# Redesigning a nanobody against Brevibacillus DivIVA

The target, cell division protein DivIVA from Brevibacillus (possibly a single domain of it): MSKKYFTPEEANELLPYVRAELSFMQEAKRTFYKLYQQREEVKKLLPVDESELFAVECRLEFMELEAKARITRLLEKGVQVKDVDIGLFDFPAMINGEEVLLCWREGESEITHYHGLHEGFQGRKKLE

The starting nanobody: QVQLVESGGGLVQAGGSLRLSCTASGRSLSNYNLAWFRQAPGKERDRVSAISPIFGIKWYHDSVKGRFTISRDNAKNTVYLQMNSLKPEDTAVYYCAASFFFFSDSPDDDYYWGQGTQVTVSS

Backbone model:
């Protein structure tokens, strides 16, 4: 699959989709955490409720498989998921012949920054 | 075949810190639950910490909460255990483990296991 480079306009057009996936992933992670704690509590029972344990483990496995599928679909669109907790996403781009990453963080109305491949969020610069 | 190799064990004074590493070869660990177990002399091998593959949800045994941190770096095919504020009671052989399914509290021959690394905490 060839590498996708975004213009700022193309990346901004994807932001509604990226925001929806981020919201899903953040909610799913909270639910997964609760179920994981429930699994640990079920395992402490004597005797263990094997039916409940099986149901919780099946749900946990399904949730991780679904999350992986969604992350894969983002990657297939060329979007790099950097941090789900703070909502950090990168979009490969070319600026002045140099490969860079357009950078979006949850809460920003549009993409306004970029950074080099090895610089990360702290090193980002404004688009002009 | 997955081979797991631990490193970073050693002798440390109480209150000190160590960082254990476990690197896999043969397969990517990115879809595996990863864990650290430990076995003190004369005791059973117990689960210390675990991390889930996609959501990265971390679990800690009550005896290590607040002192130990598990993390994974899928690009390096490596799982870490940062151990701070070490106590003599933490003295054990530490094993990393990988499983496609969730870990029980007890060891299981179906998990992939490293050979272990000794951690000794002197008073």
């Amino acid at each position: 699959m060839s590498k996708k480079y975004f213009t700022p306009e193309e990346a901004n057009e994807l932001l509604p989709y990226v925001r929806a996936e981020l919201s899903f992933m953040q909610e799913a992670k909270r639910t997964f955490y609760k179920l994981y704690q429930q699994r640990e509590e079920v395992k402490k029972l004597l005797p263990v409720d094997e039916s409940e344990l099986f149901a919780v483990e099946c749900r946990l496995e399904f949730m991780e498989l679904e999350a992986k599928a969604r992350i894969t679909r983002l990657l297939e669109k060329g979007v790099q998921v950097k941090d789900v907790d703070i909502g950090l996403f990168d979009f490969p781009a070319m600026i002045n012949g140099e490969e860079v990453l357009l950078c979006w963080r949850e809460g920003e109305s549009e993409i306004t920054h970029y950074h080099g491949l090895h610089e990360g969020f702290q090193g980002r610069k404004k688009l002009e | 075949q997955v081979q797991l190799v631990e490193s970073g064990g050693g002798l440390v004074q109480a209150g000190g810190s160590l960082r254990l590493s476990c690197t896999a070869s043969g397969r990517s660990l990115s879809n595996y639950n990863l864990a650290w177990f430990r076995q003190a002399p004369g005791k059973e091998r117990d689960r210390v910490s675990a991390i889930s593959p996609i959501f990265g949800i971390k679990w800690y045994h009550d005896s290590v909460k607040g002192r130990f941190t598990i993390s994974r770096d899928n690009a390096k095919n490596t799982v870490y255990l940062q151990m701070n504020s070490l106590k003599p009671e933490d003295t054990a052989v530490y094993y990393c483990a990988a499983s496609f399914f969730f870990f029980s509290d007890s060891p299981d021959d179906d998990y992939y296991w490293g050979q272990g690394t000794q951690v000794t905490v002197s008073s």

The site is a helical surface with a largely hydrophobic patch (A28, F32, Y33, Y36, M63, A67) among charged residues such as R39, K43, E57, E61, E64 and K68. The nanobody's CDR2 loop covers the patch, CDR1 reaches target K68, and CDR3 lies near target R39. Numbering is sequential along each chain and follows no antibody scheme.

All structures and binding changes here are computed predictions rather than observations. Each mutant is compared with the reference, the best design so far.

## F102Y/D105E

Relative to the starting design, predicted binding deteriorates. In CDR3, F102 rests against target Y36, R39, E57 and L60, whereas Y102 meets only E64, leaving binder F103 to take over several contacts. E105 forms salt bridges with target R39 and K43 but approaches E40, where repulsion may offset the gain.

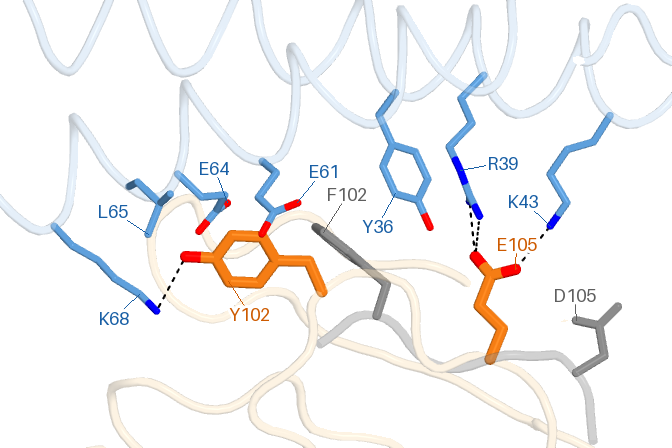
F102Y/D105E near target Y36, R39, K43 and E64, with the old binder laid onto the new pose (old side chains gray, new ones orange, target residues blue). Only one of the repeated predictions is pictured each time, with dashes for its possible hydrogen bonds; the discussion ignores those that don't recur across predictions.

## F55M/I57V

Predicted affinity falls below the reference. In CDR2, M55 reaches the same target residues as F55, but the shorter V57 keeps only F32 and Y33, losing K29 and Y36. Thinner coverage of the patch may be responsible, as may the missing aromatic ring.

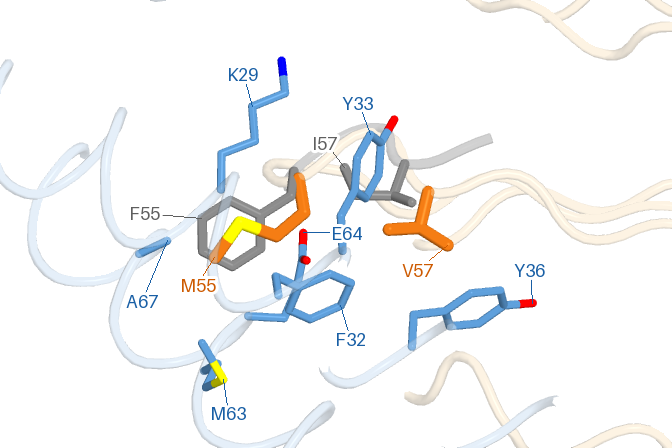
F55M/I57V beside target K29, F32, Y33 and Y36.

## W59H/F103W/S104E

The modelled interface is far less stable, and no reliable pose emerges. In the reference, W59 lies against target Y36 and E40, F103's backbone hydrogen-bonds to R39, and S104 grazes R39 and K43. Shrinking one ring, enlarging another and adding a charge could each contribute.

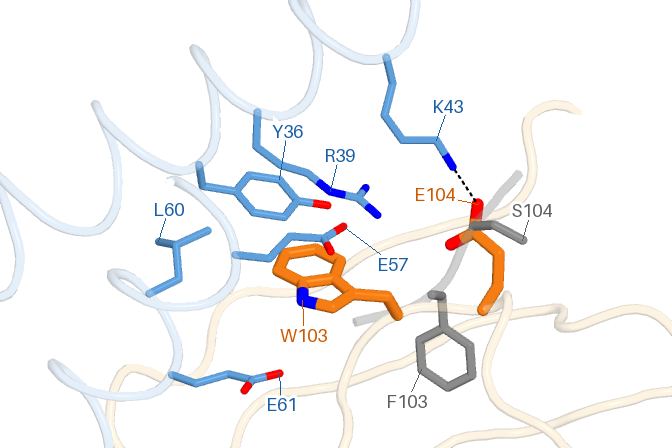
F103W and S104E near target R39, K43, E57 and E61.

## F55T/I57W

This mutant is predicted to be a severely compromised binder, with no dependable placement. Threonine probably cannot span the surface F55 covers, from target A28 to A67, while tryptophan may crowd I57's place beside target F32 and Y33.

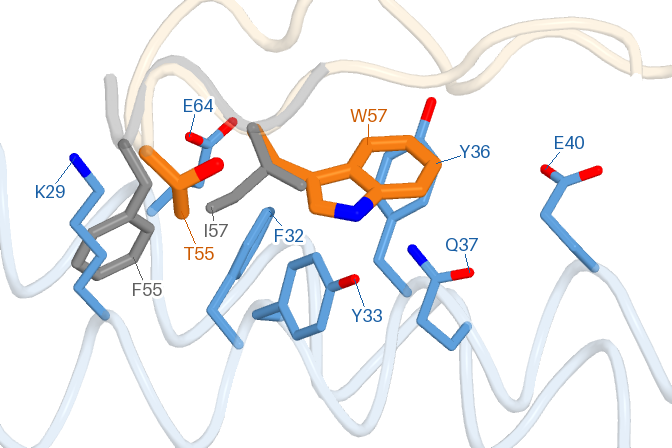
F55T/I57W laid onto the earlier pose, near target K29, F32, Y33 and Y36.

## F55D/F103M

Modelling suggests much poorer binding and leaves the pose unresolved. Aspartate would put a charge in F55's hydrophobic seat, close to acidic target E64, which is likely costly. The share due to F103M in CDR3 cannot be separated.

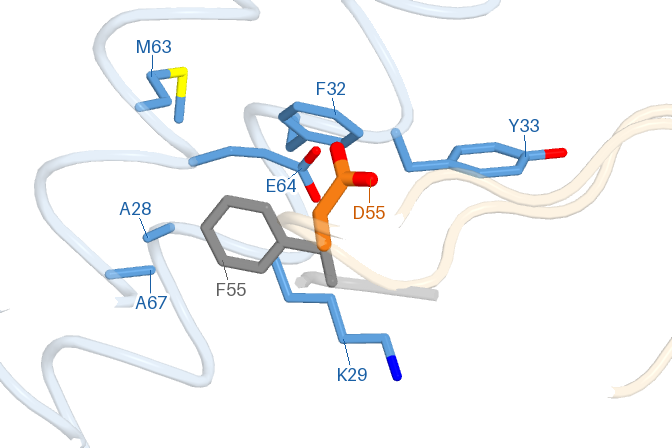
F55D laid onto the earlier pose, among target A28, F32, M63 and E64.

## I54N/F55Y

Predicted binding deteriorates sharply, with no trustworthy pose to inspect. In the reference, I54 nestles against target E64, A67 and K68, next to binder F55. Both substitutions add polar groups to the CDR2 tip, which may be hard to bury without hydrogen-bond partners.

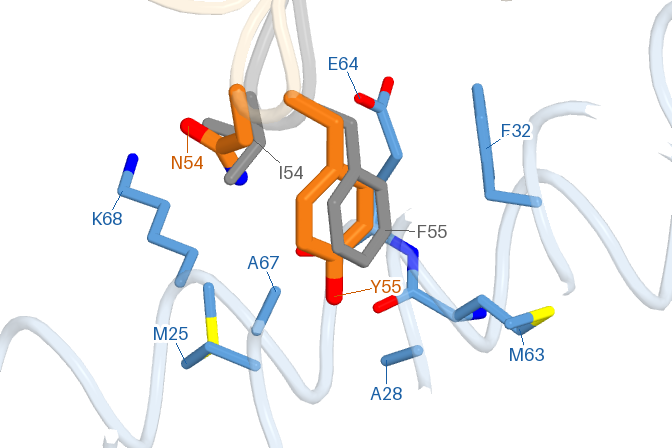
I54N/F55Y laid onto the earlier pose, near target F32, E64, A67 and K68.

## N31Q/F102H/D105E

Computed affinity is lower than the reference's. Q31 holds target K68 through a backbone hydrogen bond but gives up packing against it. H102 trades F102's broad contacts for target E61 alone, and E105 again sits near E40. CDR2 also loses hydrogen bonds to target E64, so the cost may be spread across the loops.

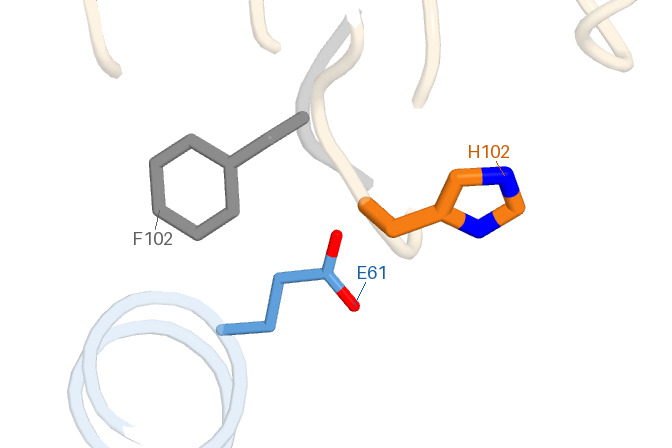
F102H beside target E61, with the old binder laid onto the new pose.

## F55S/F102M

The interface is expected to be far less stable, and its geometry is uncertain. CDR2 and CDR3 each lose a well-packed ring. Small, polar serine seems a particularly poor match for target F32 and M63, though either substitution could matter.

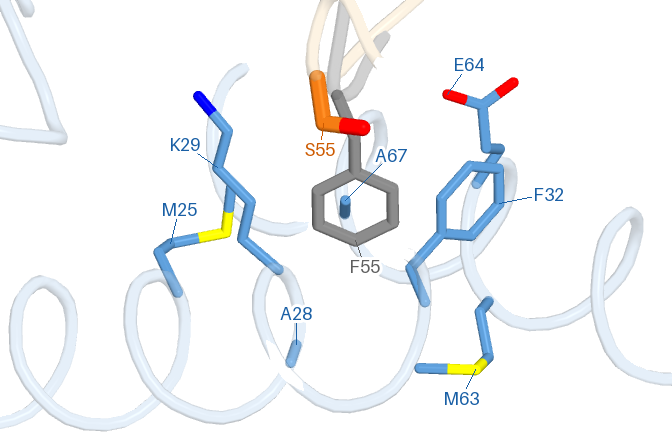
F55S laid onto the earlier pose, facing target A28, F32, M63 and A67.

## W59Y/D105Q

This mutant is a predicted improvement and becomes the reference. Neither new side chain makes a lasting contact, so W59's packing and D105's salt bridge to target K43 disappear. The pose shifts, however: binder I54 reaches target I71, F102 gains a backbone hydrogen bond to E61, and F103 settles against R39. The benefit may come from this repositioning.

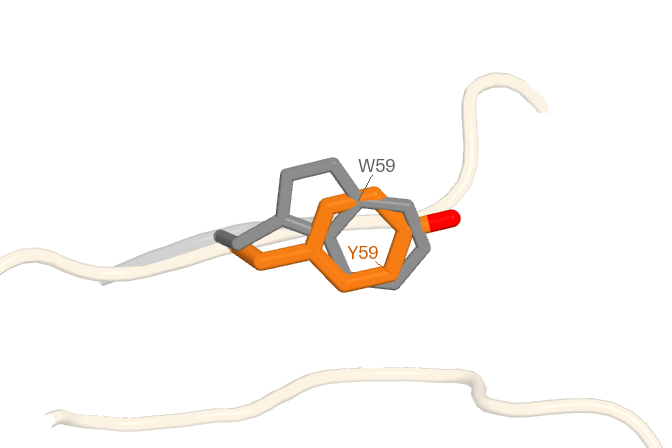
W59Y, with the old binder laid onto the new pose and no target residue close enough to draw.

## N31Y/P53A/Y59W

Modelling suggests better binding, and all three substitutions carry forward. In CDR1, Y31 extends the packing from target K68 to I71, as a broad ring can. A53 makes a backbone hydrogen bond to target E64, plausibly because alanine has the amide hydrogen that proline lacks. The restored W59 only brushes target Y36 and R39.

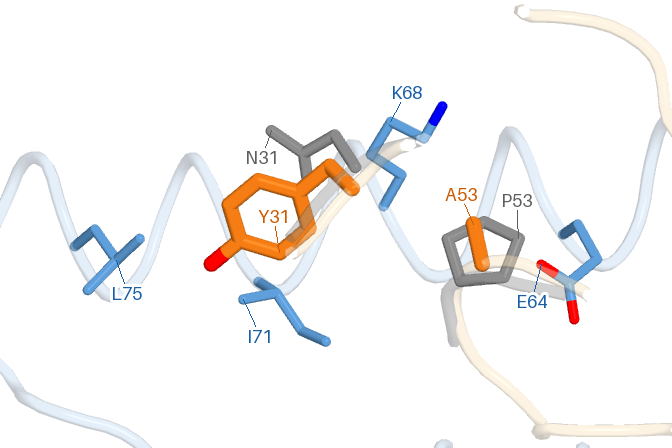
N31Y and P53A near target E64, K68, I71 and L75.

## N33H/I54F/F102Y

Against the new reference, predicted binding deteriorates greatly. H33 in CDR1 now presses on target E64, and Y102 keeps the backbone bond to E61. F54 retains target A67 and I71 but exchanges packing on E64 and K68 for M25. These contacts do not explain so large a drop.

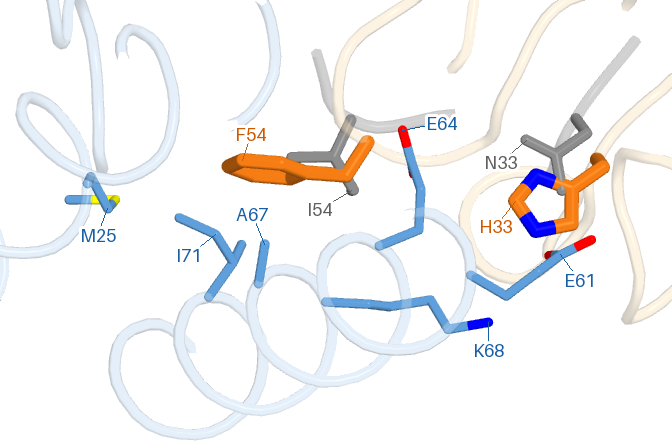
I54F and N33H near target M25, E64, A67 and I71.

## F102V/F103K

Predicted affinity improves, making this the reference. V102 tucks against target L60, E61 and E64, with backbone hydrogen bonds to R39 and E61. K103 covers less surface than F103, but its positive charge may suit nearby target E57 and E61. Elsewhere, binder Y31 leaves target I71 and hydrogen-bonds to T72, while binder N33 bonds to target E64 as S52 and I54 release it.

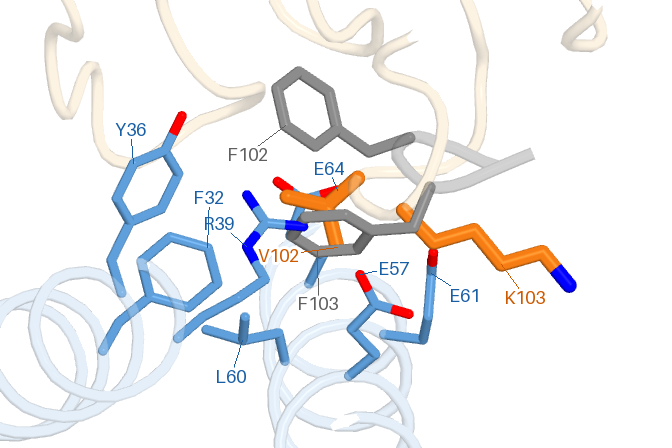
F102V/F103K beside target R39, E57, L60, E61 and E64.

## A53R/F55I/K103Y

The computed interface is much less stable, with no convincing pose. Arginine may be too bulky where A53 approaches target E64, branched isoleucine may fit poorly in place of F55's flat ring, and tyrosine removes the charge beside target E57.

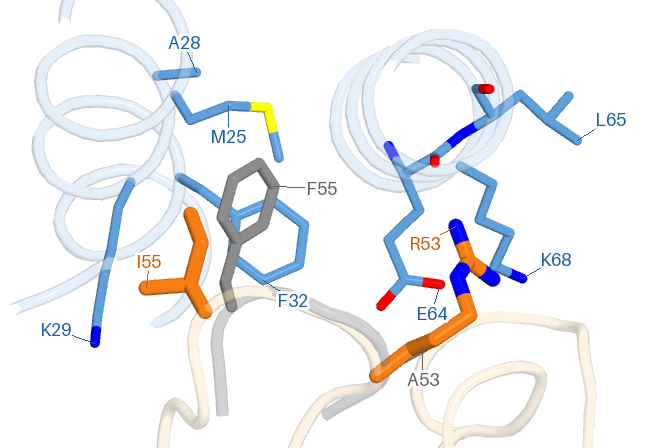
F55I and A53R laid onto the earlier pose, near target F32, E64 and K68.

## A50M/F101Y

This mutant is modelled as a weaker binder. M50 in CDR2 packs against target Y36, which A50 scarcely reaches, and Y101 in CDR3 lies on target E61 just as F101 does. The contacts offer no clear reason for the loss.

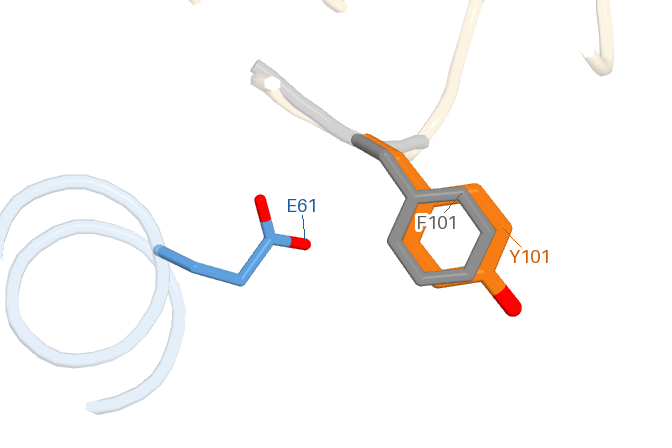
F101Y beside target E61.

## V102T/Q105D

Modelling suggests far poorer binding, in a different pose. T102 loses valine's contacts and merely skims target K68, while D105 loses Q105's hydrogen bonds to target K43 and E57. A hydroxyl beside target L60 and a negative charge near E57 are both plausible liabilities.

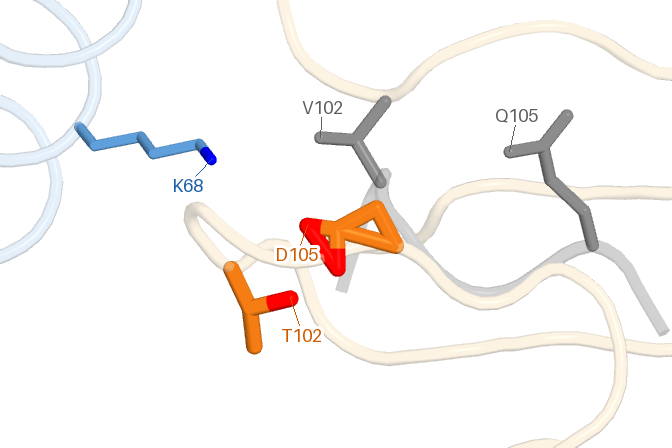
V102T/Q105D and target K68, with the old binder laid onto the new pose.

## Y31S/F55R

Predicted binding deteriorates steeply, and the pose changes. R55 leaves the hydrophobic patch for salt bridges with target E61 and E64, while S31 loses the hold on target K68 and T72. The new charge pairs apparently cannot repay what is lost.

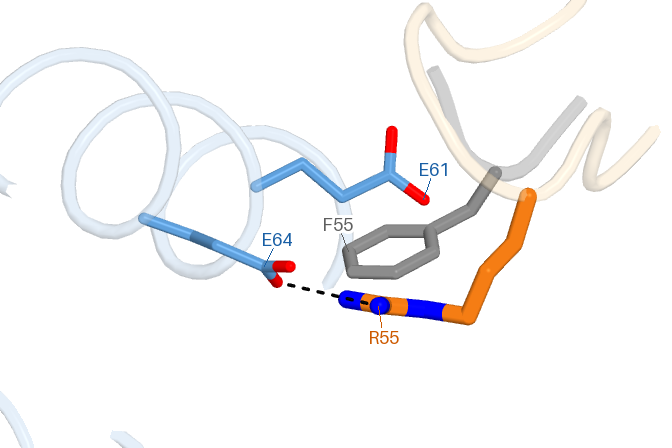
F55R near target E61 and E64, with the old binder laid onto the new pose.

## F55P/F100Y

Expected affinity drops far below the reference, and the binder cannot be placed reliably. Proline removes the ring lying on target F32 and may distort CDR2. In CDR3, tyrosine adds a hydroxyl where F100 meets target L65 and K68.

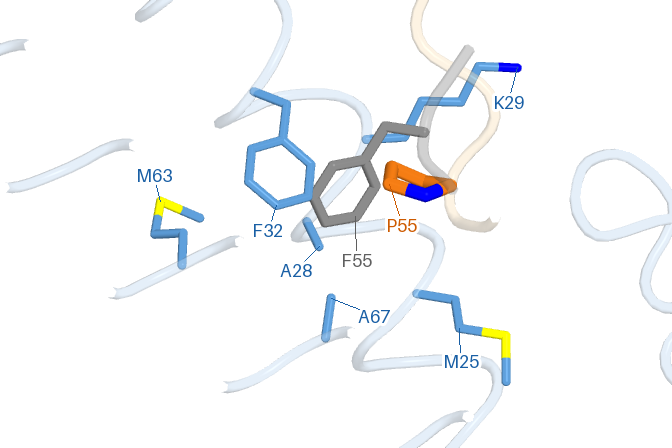
F55P near target A28, K29, F32 and A67.

## Y31D/S52G/F55W

The predicted interface is far less stable. W55 keeps F55's contacts and adds a hydrogen bond to the backbone of target M25, so the trouble may lie elsewhere. D31 loses the packing on target K68 and the bond to T72, and G52 no longer touches target F32. Binder I57 and F100 also part from target Y36 and L65, respectively.

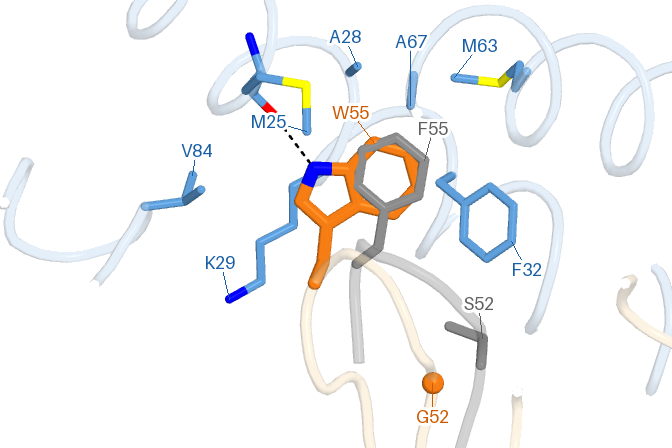
F55W and S52G near target M25, K29, F32 and A67.

## The final design

The best design is the F102V/F103K mutant, which differs from the start by N31Y/P53A/F102V/F103K/D105Q. It is predicted to bind far better than the starting nanobody, with a confidently modelled interface.

Its sequence: QVQLVESGGGLVQAGGSLRLSCTASGRSLSYYNLAWFRQAPGKERDRVSAISAIFGIKWYHDSVKGRFTISRDNAKNTVYLQMNSLKPEDTAVYYCAASFFVKSQSPDDDYYWGQGTQVTVSS

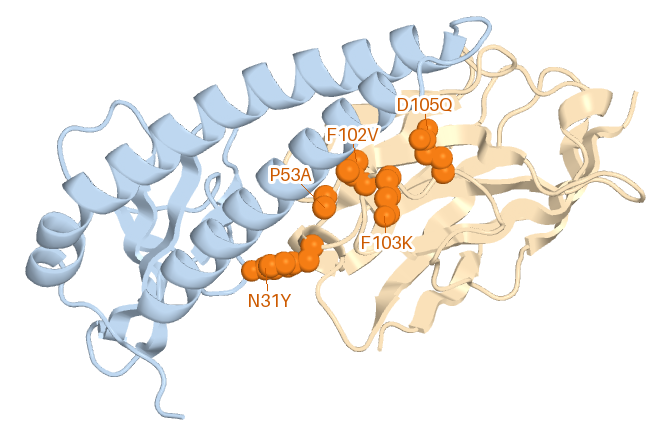
The final complex, with the target pale blue, the binder pale orange and side chains that differ from the start as orange spheres.

## What this target wants from a binder

Every mutant combines substitutions, so single-position preferences are inferences. The predictions most consistently favor a hydrophobic CDR2: I54 against target A67 and I71, F55 against A28, K29, F32 and A67, and I57 against F32, Y33 and Y36. Every mutant replacing F55 fares worse, the one carrying methionine least severely.

Around that core, they favor an aromatic Y31 against target K68 and a small A53 that can bond through its backbone to target E64. In CDR3, they favor F100 on target L65, a compact, nonpolar V102 by L60, a positive K103 near E57, and a neutral Q105 that hydrogen-bonds to both K43 and E57.

The predictions argue against polar or charged residues at the CDR2 tip, tyrosine, histidine or threonine at binder position 102, and an acid at 105. They also discourage giving up packing for salt bridges, despite the many charges around this site.